Designing a minibinder against a Paenibacillus spore coat protein

The target is a spore coat protein from Paenibacillus.

Target sequence: MNSQINLPEEDIANTILADLKRVTREYATAATESVCPQIRLMFTDLLNDTLTMQGDLYTALKQANMYNASSPVLQQEIDKQVIQYKQTQQKTMQFAQQNAHIQ

Starting binder sequence: SLREIIERYLALVPKERRALEQLRSFLDYHIENGDDPEFIEELASNLGYFAAIVNGGSREEAEEAAREALAEYRERRRQ

Predicted starting complex, target first:
């Protein structure tokens, strides 16, 4: 086990990486299926962002394995931000479902 | 750093929300202008699908959301 990054941070990073891989596939599919250039560009932009984050996350995980930067304060901040993200995702889903009736 | 990447990942949420809002606005625009119903159906399905995806849904849940959004558009069109 790498002593330069603790397990909770590694678990959070792997969760983020898994989510990035999941949405990257969906944004790539959406871009290839979009006939409207404006919609295709929107999904292409999201795709590029998620691919860049995947690469940067992988590089950051490698660097953390060579440098001990883990701390309880950092872990608490990461946990709080993940919780906030999940709450925002739930609100977005509720909004989309509530607005599924189209005028 | 890992912290910077996590912060950028969390910043993805408002970008995804803006993309959904843009897709919804594009859908509303084409409905109001009486555009091709097949094109509008594609937009409605996409809106439902990707709303579920960004909210962490499985592909199966996203497919169901797409069908629901499409059905609601068809219902409203008949009204």
């Amino acid at each position: 086990m790498n002593s330069q990054i603790n397990l909770p941070e590694e678990d959070i990073a792997n969760t983020i990486l898994a989510d990035l891989k999941r949405v990257t596939r969906e944004y790539a599919t959406a871009a290839t299926e979009s006939v409207c250039p404006q919609i295709r560009l929107m999904f292409t932009d999201l795709l590029n962002d998620t691919l860049t984050m995947q690469g940067d996350l992988y590089t950051a995980l490698k660097q953390a394995n060579m440098y001990n930067a883990s701390s309880p304060v950092l872990q608490q901040e990461i946990d709080k931000q993940v919780i906030q993200y999940k709450q925002t995702q739930q609100k977005t889903m509720q909004f989309a479902q509530q607005n599924a009736h189209i005028q | 750093s890992l912290r910077e990447i996590i912060e950028r990942y969390l910043a993805l949420v408002p970008k995804e929300r803006r993309a959904l809002e843009q897709l919804r606005s594009f859908l509303d625009y084409h409905i109001e202008n009486g555009d091709d119903p097949e094109f509008i159906e594609e937009l409605a399905s996409n809106l439902g699908y990707f709303a579920a995806i960004v909210n962490g849904g499985s592909r199966e849940e996203a497919e169901e959301a797409a069908r629901e959004a499409l059905a609601e558009y068809r219902e409203r069109r008949r009204q």

All structures and binding effects here are computed, not measured, and may be mistaken.

In the first trial, F50E is predicted to weaken binding. Binder Phe50, on helix 2, rests against target Glu26, Tyr27, Ala30 and Phe43, whereas the glutamate version cannot be placed reliably on the target. A negative charge probably suits neither this largely nonpolar patch nor the nearby Glu26. The starting design remains the template, the best design so far, on which each trial builds.

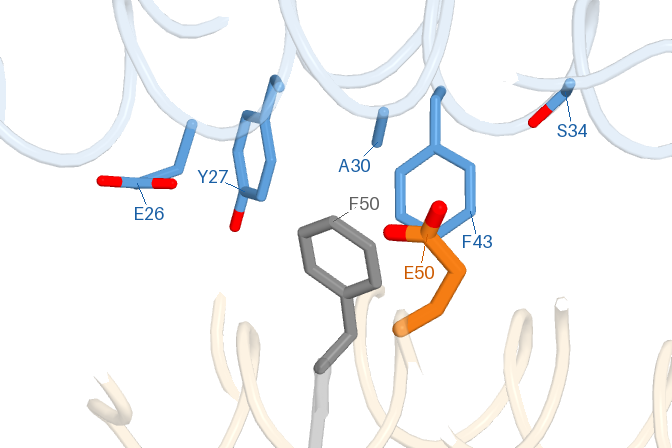
F50E is shown with target Glu26, Tyr27, Ala30 and Phe43, the old side chain in gray, the new in orange and target residues in blue. The close-ups each come from a single predicted structure, whose polar contacts are dashed; the description keeps to bonds found in a majority of the models.

Consider R3L, F50M and Y73F, which together leave predicted binding about the same. Binder Met50 keeps only target Phe43, and position 73 has no steady partner either way. The binder shifts, bringing its Leu3, Leu10, Val13 and Arg17 against the target stretch from Glu77 to Phe95. These gains may offset the losses, but the mutations cannot be judged separately. None is kept.

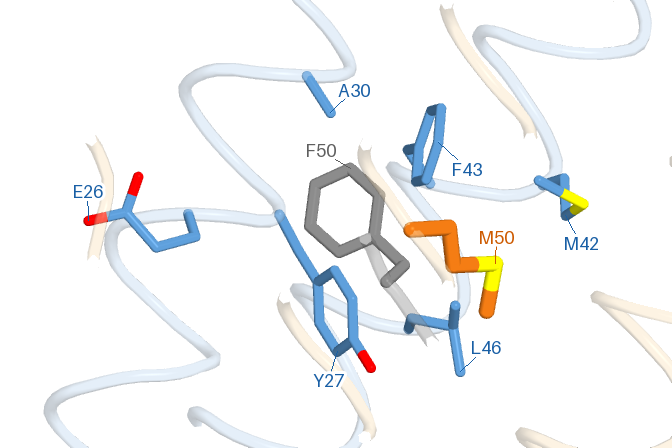
F50M is shown with target Tyr27, Met42, Phe43 and Leu46.

After E16K, the binder is expected to lose affinity relative to the template. Its Glu16, on helix 1, hydrogen bonds to target Tyr27, and with lysine no dependable complex emerges. A carboxylate can accept a hydrogen bond from the tyrosine hydroxyl while a charged lysine cannot, which may explain the loss. Glu16 stays.

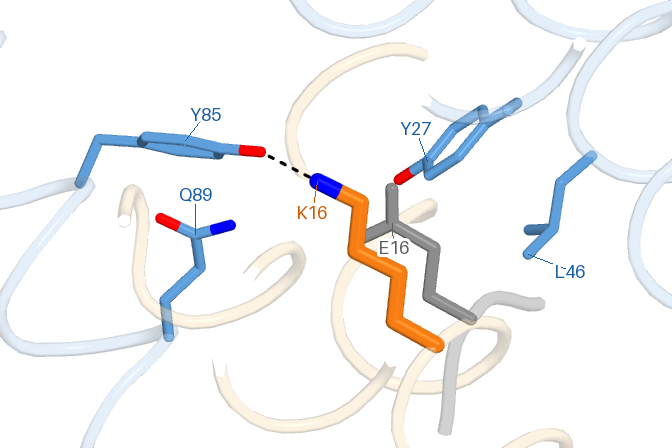
E16K is shown with target Tyr27, Leu46, Tyr85 and Gln89.

The mutant carrying L10I, F39L and L43N is expected to bind much as the template does. Binder Phe39 lies against target Cys36, while binder Leu10 and Leu43 only graze target Tyr85 and Ile39, respectively. None of the replacements holds a steady contact, suggesting that these interactions contribute little here. The template is unchanged.

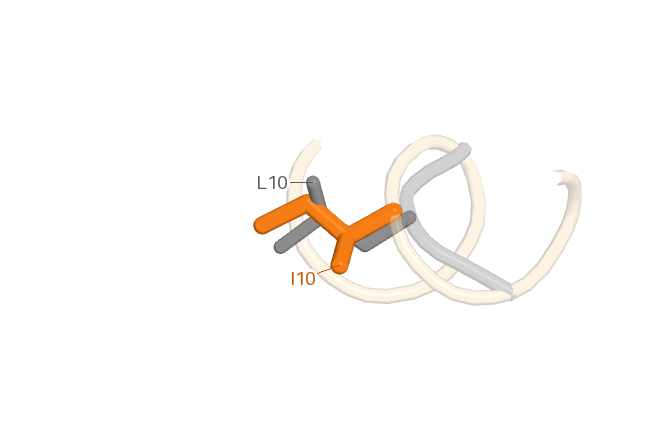
L10I is shown with the old binder overlaid on the new pose and no target residue close enough to draw.

As for R8A, predicted binding is essentially unaffected. Binder Arg8, on helix 1, forms a salt bridge with target Asp56. Alanine gives this up and merely brushes target Met53, while binder Ile5 gains target Ala60. The bridge may be worth little, or the new packing may compensate. Arg8 is retained.

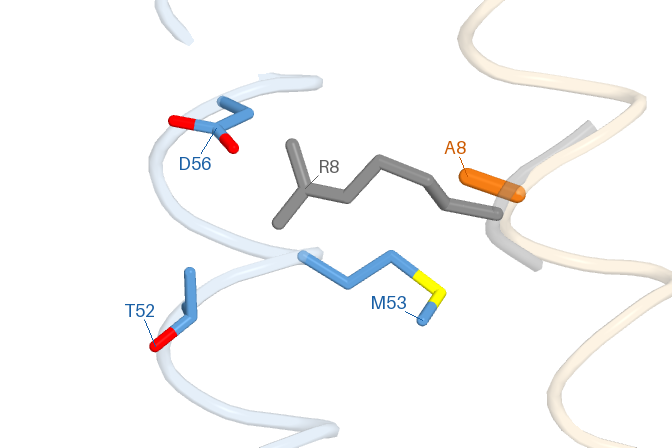
R8A is shown with target Thr52, Met53 and Asp56.

It seems that A52S, placed in the template, is inconsequential for modelled binding. Neither side chain at this helix 2 position engages the target steadily. Nearby, binder Phe50 trades target Glu26 and Ala30 for Leu46, with no evident net benefit. The mutation is dropped.

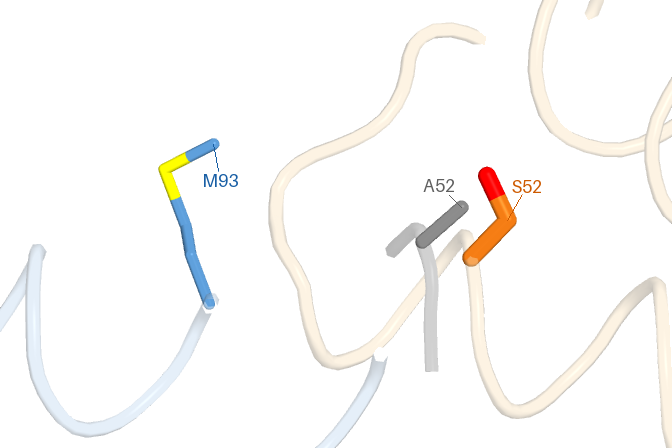
A52S is shown with target Met93.

In the next trial, L2I is predicted to leave binding about the same. Binder Leu2, at the start of helix 1, lightly touches target Ala13 and Leu57. With isoleucine the binder shifts, its Ile2 meeting target Ala60 and its Tyr9 reaching target Met53. This looks like an even exchange of nonpolar contacts, and Leu2 stays.

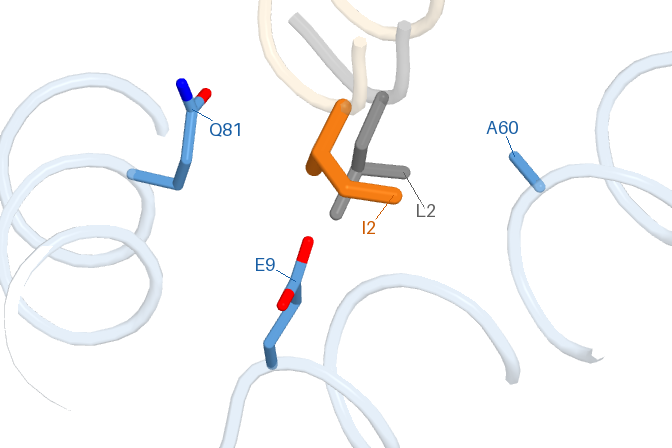
L2I is shown with target Glu9, Ala60 and Gln81, the old binder overlaid on the new pose.

Consider E7N, which tends to leave computed binding alone. The binder moves, but neither glutamate nor asparagine at this helix 1 position has a lasting target partner, so the charge appears dispensable. The template stands.

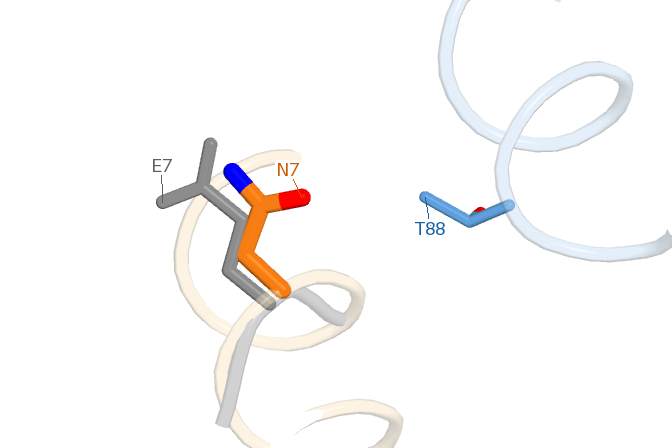
E7N is shown with target Thr88, the old binder overlaid on the new pose.

After R24I, the binder shows a predicted loss in affinity, and its placement on the target becomes uncertain. Binder Arg24, on helix 1, has no steady contact with the target, so the contacts do not explain this result. The arginine is retained.

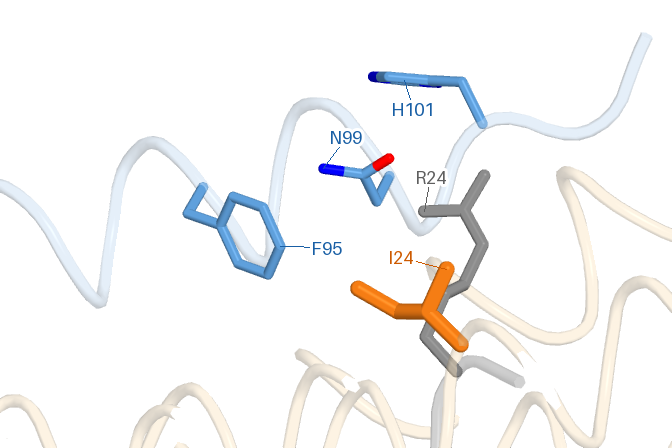
R24I is shown with target Phe95, Asn99 and His101.

The Y49W mutant is expected to bind more tightly than the template. Binder Tyr49, on helix 2, touches and hydrogen bonds to target Glu26. Tryptophan loses that bond but spans target Glu26, Ala30 and Phe43. As the binder resettles, its Phe50 leaves target Glu26 and Ala30 for Met42 and Leu46, and its Ile53 gains target Tyr27. The larger ring probably helps by covering more nonpolar surface. This mutant becomes the template.

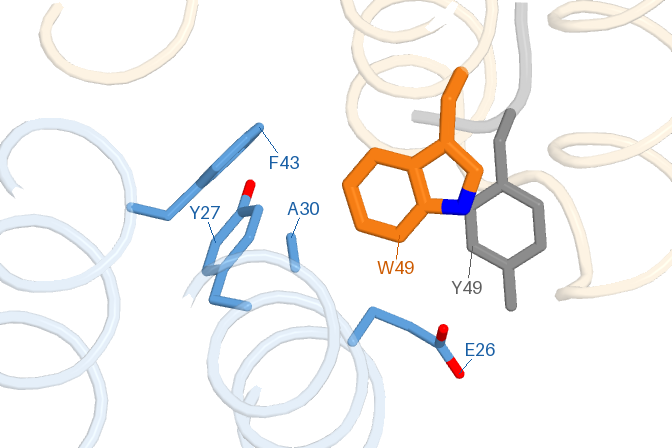
Y49W is shown with target Glu26, Tyr27, Ala30 and Phe43.

On the matter of F50Y, predicted binding suffers greatly. Binder Phe50 sits among target Tyr27, Met42, Phe43 and Leu46, and tyrosine keeps all but Met42. Its neighbor Trp49, however, loses target Glu26, Ala30 and Phe43 and meets Thr29 instead, while binder Glu42 picks up target Val35. The added hydroxyl probably fits poorly in this nonpolar site and disturbs the packing of both rings. Phe50 stays.

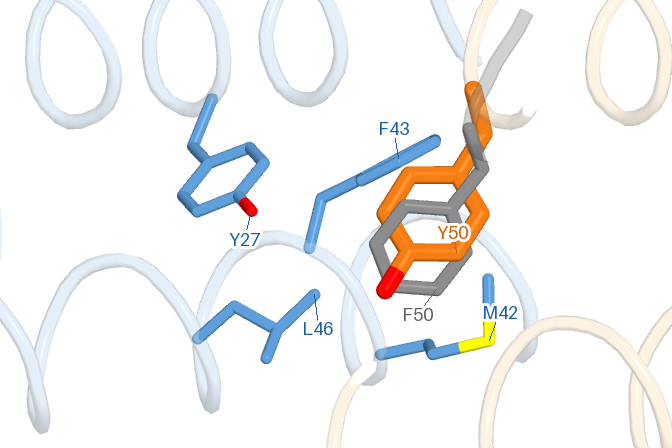
F50Y is shown with target Tyr27, Met42, Phe43 and Leu46.

It seems that N46Q, placed in the template, is favorable to predicted binding. Binder Asn46, on helix 2, only skims target Ile39, whereas glutamine hydrogen bonds to Ser34 in a target loop. The extra methylene plausibly brings the amide within reach of the serine. N46Q is carried forward.

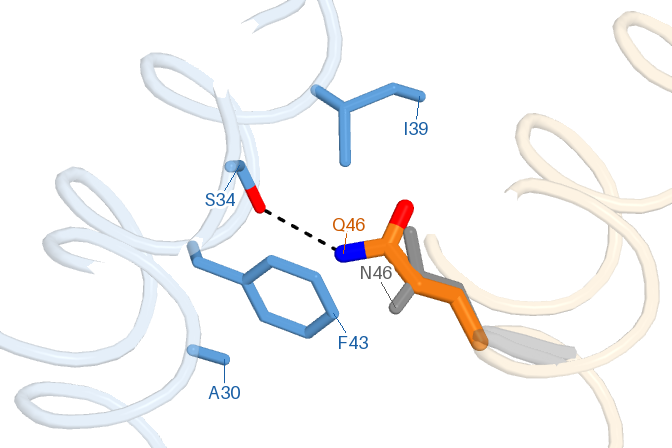
N46Q is shown with target Ala30, Ser34, Ile39 and Phe43, the old binder overlaid on the new pose.

In a combined trial, I5L, A19S and F26H are predicted to strengthen binding. All lie on helix 1. Binder Leu5 keeps target Leu57 and adds Asp56, and binder Ser19 touches target Met42 as alanine does. Binder His26 preserves the phenylalanine's packing against target Cys36, Gln38 and Ile39, and its polar ring adds a hydrogen bond to Gln38. Elsewhere, binder Lys15 gains a salt bridge to target Asp45 and contact with Leu46, and binder Phe39 reaches target Val35. No single mutation can be given the credit, and all three enter the template.

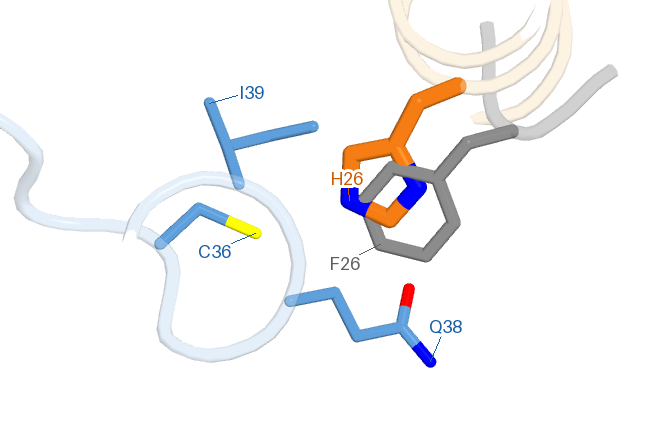
F26H is shown with target Cys36, Gln38 and Ile39.

Consider R78A, which makes little difference to predicted binding. The position lies at the end of binder helix 3, where neither residue holds on to the target, so there is presumably little to lose. The mutation is not kept.

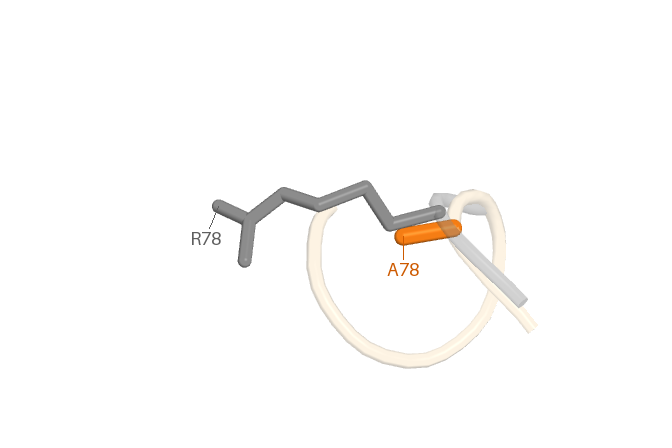
R78A is shown with the old binder overlaid on the new pose and no target residue close enough to draw.

After Y9M, the binder is expected to have lower affinity than the template. Its Tyr9, on helix 1, lies against target Ile16, Asp19 and Leu20 and hydrogen bonds to Asp19. Methionine keeps Ile16 and Leu20 and adds target Met53, but loses Asp19 entirely. The site seems to favor tyrosine's pairing of a nonpolar ring with a hydroxyl. Tyr9 stays.

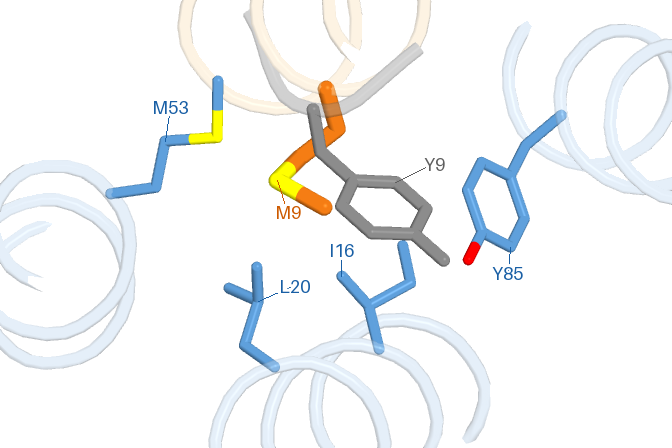
Y9M is shown with target Ile16, Leu20 and Met53, the old binder overlaid on the new pose.

The Q22E mutant is predicted to bind about as well as the template. Both glutamine and glutamate at this helix 1 position lean on target Met42, so their similar shape may matter more than their charge. Gln22 is retained.

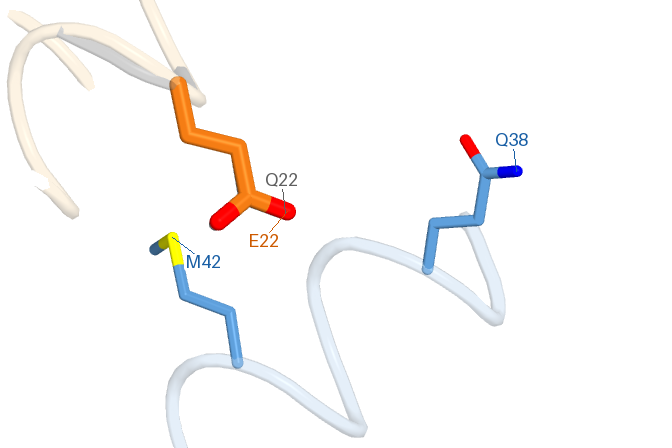
Q22E is shown with target Gln38 and Met42, the old binder overlaid on the new pose.

The best design overall carries I5L, A19S, F26H, N46Q and Y49W. It is predicted to bind far better than the starting design, and its interface is modelled with confidence.

Final binder sequence: SLRELIERYLALVPKERRSLEQLRSHLDYHIENGDDPEFIEELASQLGWFAAIVNGGSREEAEEAAREALAEYRERRRQ

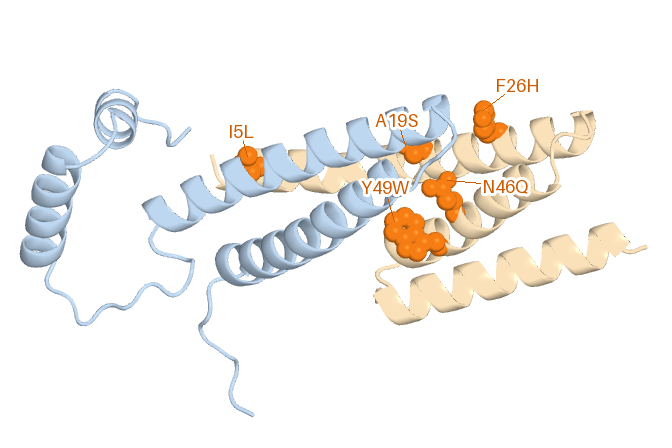
The final complex is shown with the target in pale blue, the binder in pale orange and side chains that differ from the start as orange spheres.

Against this target, the predictions favor large hydrophobic rings on binder helix 2: Trp49 over target Glu26, Ala30 and Phe43, and Phe50 among target Tyr27, Met42, Phe43 and Leu46. They also favor hydrogen bonding side chains with the reach to pair up, namely binder Tyr9 with target Asp19, binder Glu16 with target Tyr27, and binder Gln46 with target Ser34. Binder Leu5, Ser19 and His26 are supported only as a group.

The modelled interface also includes binder Leu12 against target Thr50 and Met53, binder Leu23 against target Ile39, and salt bridges from binder Lys15 to target Asp45 and Asp49 and from binder Arg59 to target Glu26, although no trial mutates these positions. In the binder, the predictions argue against a negative charge or a ring hydroxyl at position 50, a charge reversal at 16, methionine at 9 and, for reasons that remain unclear, isoleucine at 24.